A small alanine on a helix sits at the center of this site, where four hydrophobic side chains of the starting nanobody (VHH) converge. It belongs to the target, small ribosomal subunit protein bS20 from Lysinibacillus sphaericus. Every structure and binding effect described here is computed, not measured.

Target sequence: MPNIKSAIKRVKVNEKANIANSQAKSAMRTTVKKAENAVAENAENKQELLQAAFKSLDKAASKGLIHKNAAARKKSRLAKKA

Starting nanobody: EVQLVESGGGVVQPGRSLRLSCAASGFISKYYIDHWVRQAPGKGLEWIGNIDDDGNAEYNPSLKSLVTISRDDSTNTLYLQMNSLRAEDTAIYYCARLDIIISSDNVEFKNYWGKGTLVTVSS

Predicted structure:
């Protein structure tokens, strides 16, 4: 019989993985927001942040964290503003 | 790598306030998001909220009236202020940092977790 500490550790590992998907979605939204702000301010690093936002949207869609249509729509809007 | 150490946990009476700290050390990424997450006994992990490197915070709507997340960039320390604590707020509280790493070809997300600090709300 595994001890209580081992069972708690295994539960924590599985639940941390589930939280990681939510955190990855948050990270994707942050890269998009930073790109939007950089475009609005005509910041020196706007191209870097735009490329990061595009890649993060694609990665999130490929992982099923957002629908591919939502990712495509957001990329189109960002590209038009650049 | 980044190391996260929570502190400030302990036993508090219901109705009291408590501020938790999370000290971050090691490499400081240009872009990151800090999170607070808690786990009550016998329950799953509950997301409390986050704050990014620009200071923009988001909160779990069910906890928004009870908590405030802040950060002191000069000490690289994340805070969770909790007010009007109740017995159901008893939990292990974790801080987490999600680094956003931008390269020419890729965006990577690296997740770091603290070991947690126990808060017990009990008379």
């Amino acid at each position: 019989m595994p001890n209580i500490k081992s069972a708690i550790k295994r539960v924590k590992v599985n639940e941390k993985a589930n939280i990681a998907n939510s955190q990855a979605k948050s990270a994707m939204r942050t890269t998009v927001k930073k790109a939007e702000n950089a475009v609005a301010e005509n910041a020196e690093n706007k191209q870097e942040l735009l490329q990061a936002a595009f890649k993060s949207l694609d990665k999130a869609a490929s992982k099923g964290l957002i629908h591919k249509n939502a990712a495509a729509r957001k990329k189109s809007r960002l590209a038009k503003k650049a | 790598e980044v190391q996260l150490v929570e502190s400030g946990g302990g036993v508090v009476q219901p109705g009291r306030s408590l501020r938790l700290s999370c000290a971050a050390s090691g490499f400081i990424s240009k872009y990151y998001i800090d999170h607070w997450v808690r786990q009550a006994p016998g329950k799953g992990l509950e997301w409390i909220g986050n704050i990014d490197d620009d200071g923009n915070a988001e909160y779990n709507p069910s906890l928004k009236s009870l908590v405030t997340i802040s950060r002191d960039d000069s000490t690289n320390t994340l805070y969770l202020q909790m007010n009007s604590l109740r017995a159901e707020d008893t939990a292990i509280y974790y801080c987490a940092r999600l680094d956003i790493i931008i390269s020419s070809d890729n965006v990577e997300f690296k997740n770091y977790w603290g070991k947690g600090t126990l808060v017990t709300v009990s008379s």

Numbering runs sequentially along each chain, not by an antibody scheme. The alanine is target Ala27, covered by binder Ile33, Leu98, Ile100 and Phe109. Nearby, acidic CDR2 residues pair with target Arg29 and Lys34. All swaps are made on the incumbent, the best binder so far.

## Design 1: CDR1 and CDR3

I33V+F109Y leaves predicted binding about unchanged. Both original side chains rest on target Ala27; one loses a methyl group and the other gains a hydroxyl. The new pose is too uncertain to interpret, and the starting nanobody remains the incumbent.

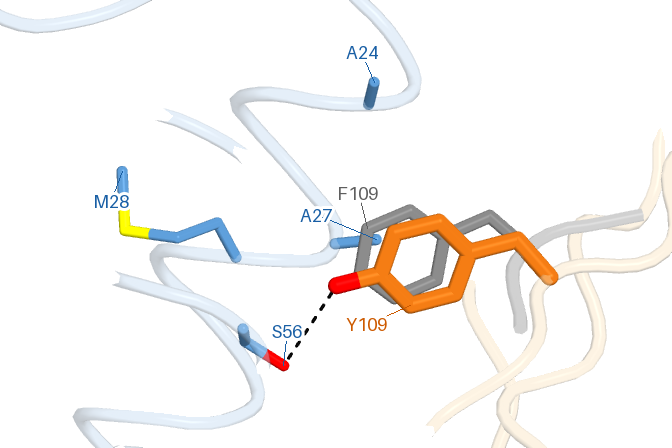
F109Y, with the old side chain gray, the new one orange, and target Ala24, Ala27, Met28 and Ser56 blue. The close-ups each come from a single predicted structure, whose polar contacts are dashed; the text goes by what most predictions agree on, which may be fewer bonds.

## Design 2: positions 33 and 57

I33V+A57T is level with the incumbent by the score and is set aside. The shorter valine keeps target Thr30 but no longer reaches Ala27. Binder position 57, in CDR2, makes no consistent contact as either residue.

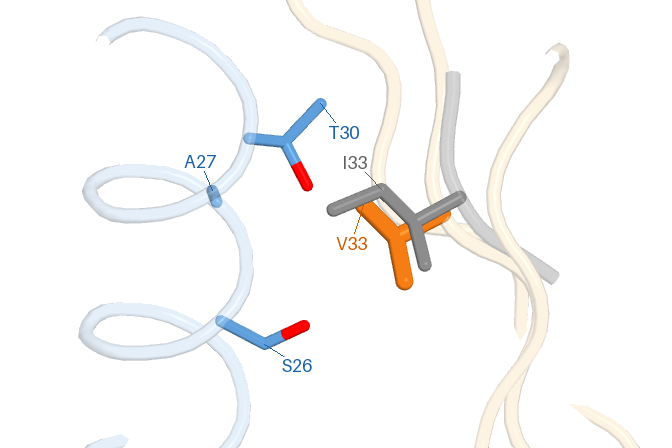
I33V beside target Ser26, Ala27 and Thr30.

## Design 3: two hydroxyls

D54S+F109Y probably reduces predicted binding, so the incumbent stays. Serine cannot reproduce the salt bridge from binder Asp54 to target Lys34. That is a plausible cost, though no reliable pose confirms it.

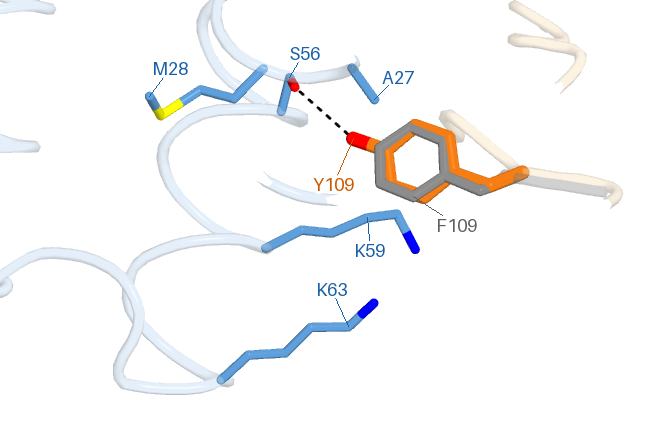
F109Y near target Ala27, Ser56 and Lys59, with the old binder overlaid on the new pose.

## Design 4: the base of CDR3

L98N+N111Q is disfavored by the calculation and dropped. Binder Leu98 lies against target Gln23 and Ala27, while binder Asn111 hydrogen-bonds to that glutamine. Making the first polar or lengthening the second could disturb this patch, but the new geometry is uncertain.

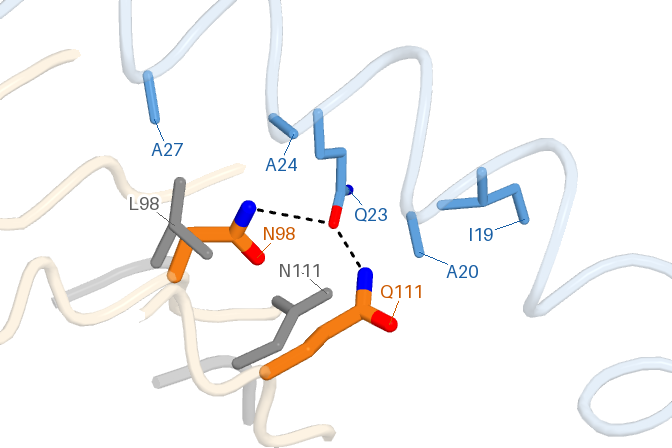
L98N+N111Q facing target Ile19, Gln23 and Ala27.

## Design 5: the tip of CDR3

With S104G+D105G, predicted affinity rises sharply. Previously, binder Ser104 only grazes target Lys55, and Asp105 has a backbone hydrogen bond to that lysine. Now Gly104 makes a backbone hydrogen bond to target Glu48, and Gly105 bonds main chain to main chain with target Ala52. Binder Ile102 gains target Leu49 and binder Asn106 bonds to target Lys55, although binder Ile100 leaves target Thr31.

Glycine's small size and backbone freedom may let the loop settle closer to the helix. Neither swap can be credited alone, and both enter the new incumbent.

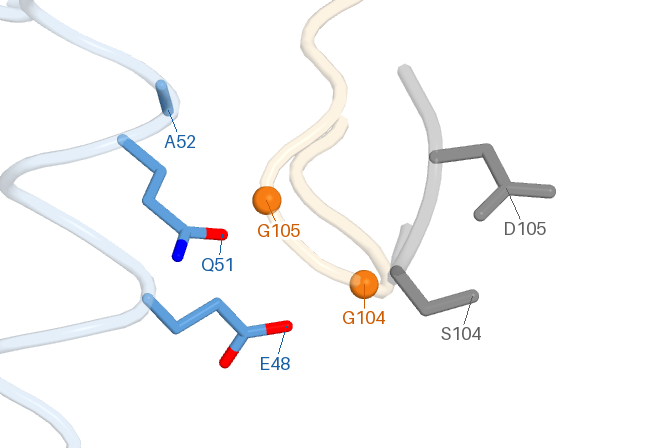
S104G+D105G against target Glu48, Gln51 and Ala52, with the old binder overlaid on the new pose.

## Design 6: positions 56, 98 and 105

N56D+L98V+G105S is far inferior by the score and is discarded. In the incumbent, Asn56 brushes target Lys33, Leu98 contacts target Ala27, and Gly105 bonds to target Ala52. Without a trustworthy new pose, the loss cannot be assigned to any one swap.

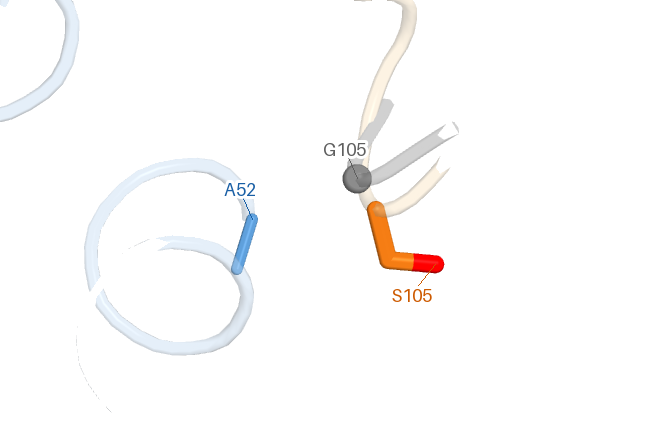
G105S near target Ala52, with the old binder overlaid on the new pose.

## Design 7: an acid and a phenol

N56D+F109Y is expected neither to help nor to hurt, and is not kept. Binder Asp56 forms a salt bridge with target Lys33. Tyr109 keeps its ring on target Ala27 and adds hydrogen bonds to Thr31 and Ser56 of the target. Polar groups must shed water to pair up, which may cancel the benefit.

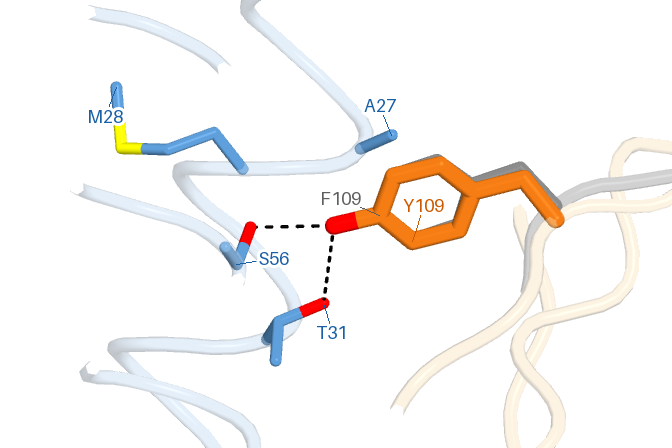
F109Y among target Ala27, Met28, Thr31 and Ser56.

## Design 8: positions 33, 105 and 109

Predicted affinity falls steeply with I33V+G105S+F109Y, and the incumbent stands. Binder Val33 and Tyr109 preserve the earlier packing. Ser105, however, trades the main-chain bond with target Ala52 for contacts with target Gln51 and Lys55, while binder Ile102 and Asn106 lose target Leu49 and Lys55, respectively. A shifted CDR3 tip is a reasonable suspect, though the serine is not tested alone.

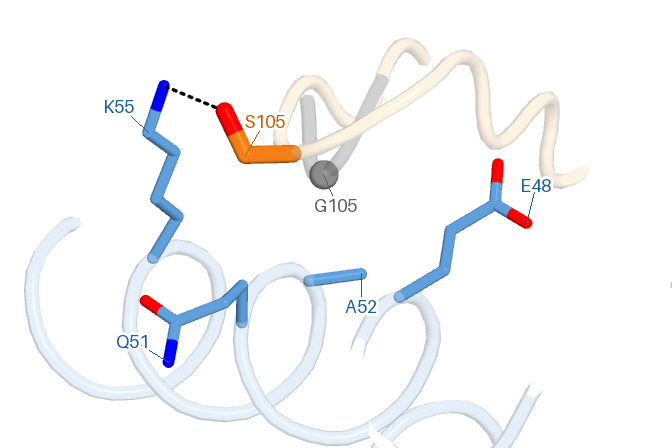
G105S beside target Glu48, Gln51, Ala52 and Lys55.

## Design 9: two acids in CDR3

S103E+N106D improves predicted binding, and both swaps carry forward. Binder position 103 hardly contacts target Glu48 before or after. At binder position 106, a hydrogen bond to target Lys55 becomes a salt bridge. Aspartate adds complementary charge with almost the shape of asparagine, making it the likelier contributor, although the pair is never separated.

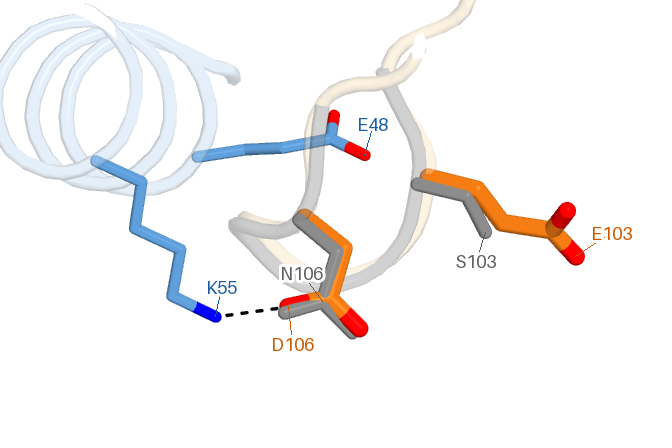
S103E+N106D with target Glu48 and Lys55, the old binder overlaid on the new pose.

## Design 10: positions 54 and 109

On this incumbent, D54S+F109Y leaves predicted affinity about where it is and is not adopted. Binder Ser54 holds target Lys34 by a hydrogen bond in place of a salt bridge. Tyr109 gives up packing against target Thr31 but bonds to target Ser56, so gains and losses may balance.

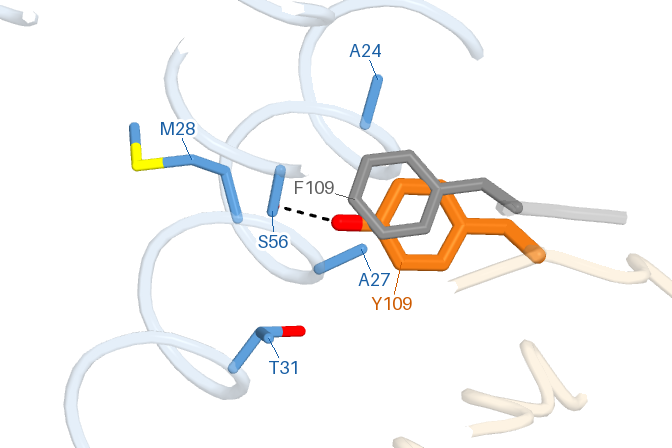
F109Y near target Ala27, Thr31 and Ser56.

## Design 11: moving a CDR2 charge

The calculation is indifferent to D54S+N56D+F109Y, so the incumbent remains. CDR2 in effect exchanges one salt bridge to target Lys34 for one to target Lys33. Binder Tyr109 bonds to target Thr31 and Ser56, while binder Ile100 slips off target Ala27.

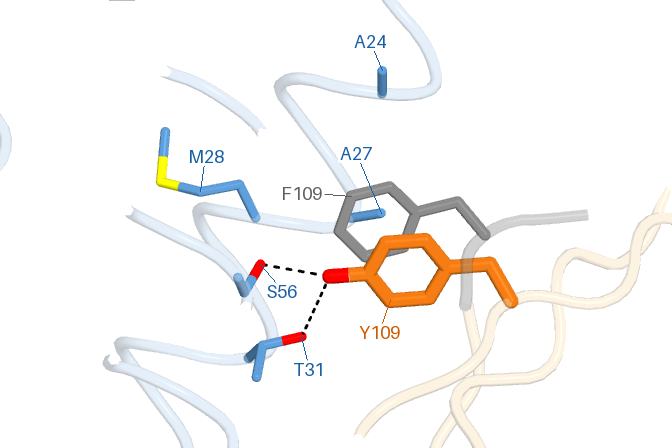
F109Y with target Ala24, Ala27, Met28, Thr31 and Ser56.

## Design 12: around the central alanine

I33V+L98T+F109Y is favored by the calculation and becomes the incumbent. Binder Val33 retains target Ser26 and Thr30 but releases Ala27. Tyr109 stays on that alanine, leaves target Thr31 and bonds to target Ser56. Thr98, like the leucine it replaces, only skims target Gln23 and Ala27.

The contacts do not readily explain the gain. I33V+F109Y is neutral in design 1, which hints at a role for the threonine, but that comparison involves a different CDR3 tip.

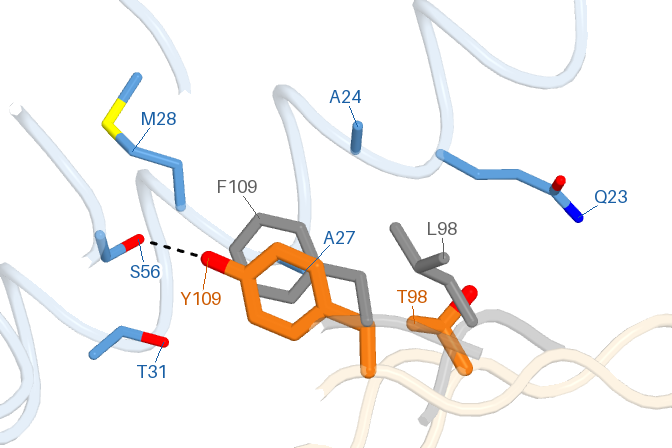
L98T+F109Y facing target Gln23, Ala27, Thr31 and Ser56.

## Design 13: redistributing aromatic rings

Y31F+V33Y+Y109S is expected to hurt greatly and is rejected. Binder Tyr31 lies on target Lys34 and Leu49, and Val33 on target Ser26 and Thr30. A ring at 33 might crowd the helix, while serine at 109 removes the ring covering target Ala27. No dependable pose distinguishes these possibilities.

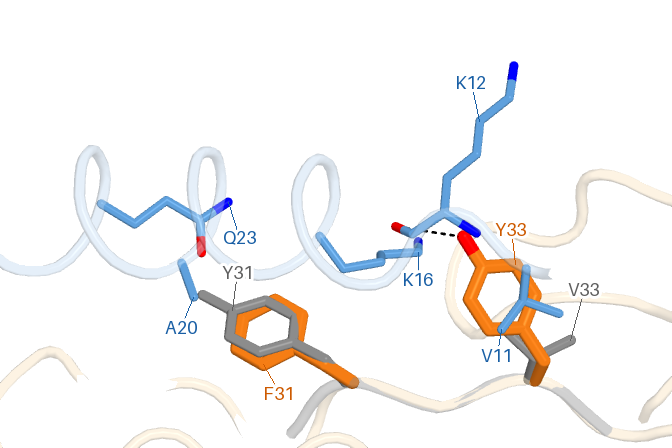
Y31F+V33Y with target Val11, Lys12, Lys16 and Gln23, the old binder overlaid on the new pose.

## Design 14: larger CDR3 side chains

G105R+V107W roughly ties the incumbent by the score and is not retained. Binder Arg105 loses the bond to target Ala52, and Gly104 loses its bond to target Glu48. Trp107 keeps the valine's contacts and extends to target Ala27, Met28 and Thr31. Its broad ring may compensate for a loosened tip.

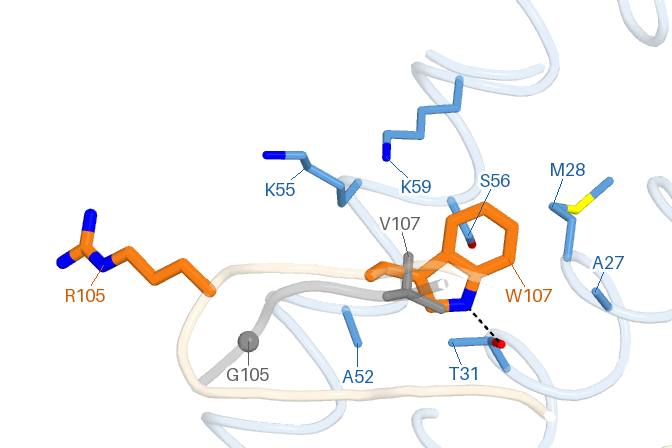
G105R+V107W against target Ala27, Met28, Thr31, Ala52 and Lys55.

## Design 15: positions 106 and 109

Predicted binding is reduced by D106W+Y109M, so neither swap is kept. Binder Trp106 leans on target Lys55 but cannot pair with its charge. Met109 contacts target Ala24 in place of Ala27 and Ser56. Either loss could account for the result.

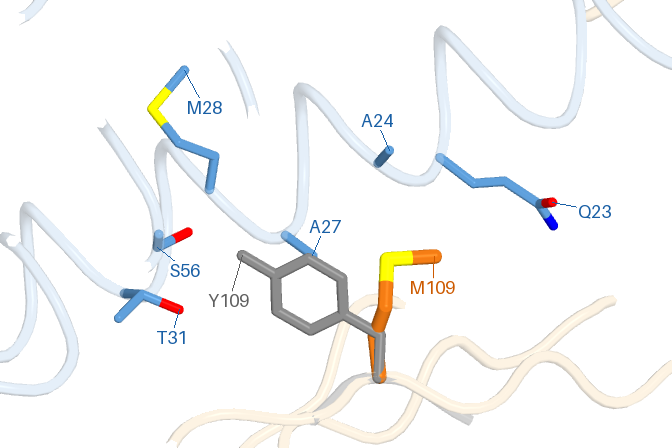
Y109M near target Ala24, Ala27 and Ser56.

## Design 16: positions 103 and 105

E103D+G105S makes little difference to predicted affinity, and the incumbent holds. Binder Asp103 has no stable partner, and Ser105 only brushes target Gln51 and Lys55. The tip loses its bonds to target Glu48, Ala52 and Lys55, so the contacts leave the tie unexplained. Serine at 105 evidently does not always bring a penalty.

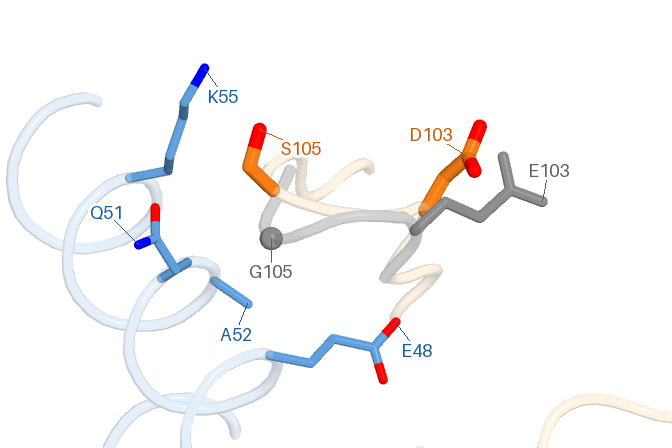
E103D+G105S beside target Glu48, Gln51, Ala52 and Lys55.

## Design 17: moving a CDR3 charge

G105D+D106N is strongly disfavored by the calculation. Shifting the acid by one position removes the salt bridge to target Lys55, and the backbone bonds to target Glu48 and Ala52 vanish too. The loop's net charge is the same, suggesting that placement and backbone fit matter.

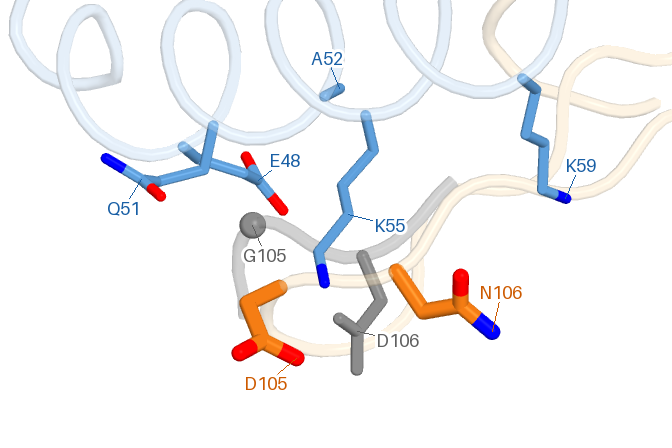
G105D+D106N facing target Glu48, Ala52, Lys55 and Lys59.

## What the target asks of a binder

Design 12 is the best overall, far superior to the start by the score, with a confidently modelled interface. It carries I33V+L98T+S103E+S104G+D105G+N106D+F109Y.

Final nanobody: EVQLVESGGGVVQPGRSLRLSCAASGFISKYYVDHWVRQAPGKGLEWIGNIDDDGNAEYNPSLKSLVTISRDDSTNTLYLQMNSLRAEDTAIYYCARTDIIIEGGDVEYKNYWGKGTLVTVSS

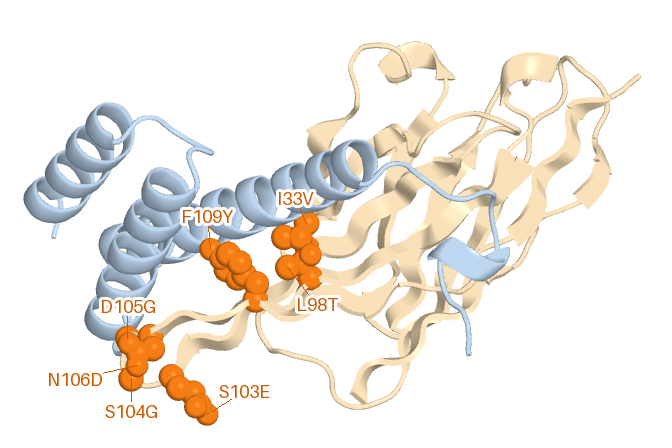
The final complex, with the target pale blue, the binder pale orange and side chains that differ from the start as orange spheres.

The predictions favor a CDR3 tip with glycines at 104 and 105, bonding through its backbone to target Glu48 and Ala52, followed by an aspartate at 106 for target Lys55. Hydrophobic binder residues Ile100, Ile102 and Val107 flank this tip, and a phenylalanine or tyrosine ring at 109 covers target Ala27. In CDR1, the favored design has Tyr31 on target Lys34 and Leu49, and a compact aliphatic residue at 33. CDR2 acids at 52, 53, 54 and 58 meet target Lys33, Lys34 and Arg29, while framework Val37, Leu45 and Trp113 surround target Ile19.

The calculations argue against combinations that strip the charge from binder position 106, remove the ring at 109 or add bulk at 33. Designs replacing Gly105 at best break even. At binder position 98, threonine appears in a favored combination, whereas asparagine and valine appear only in disfavored ones. Extra hydrogen bonds or salt bridges do not by themselves assure higher predicted affinity.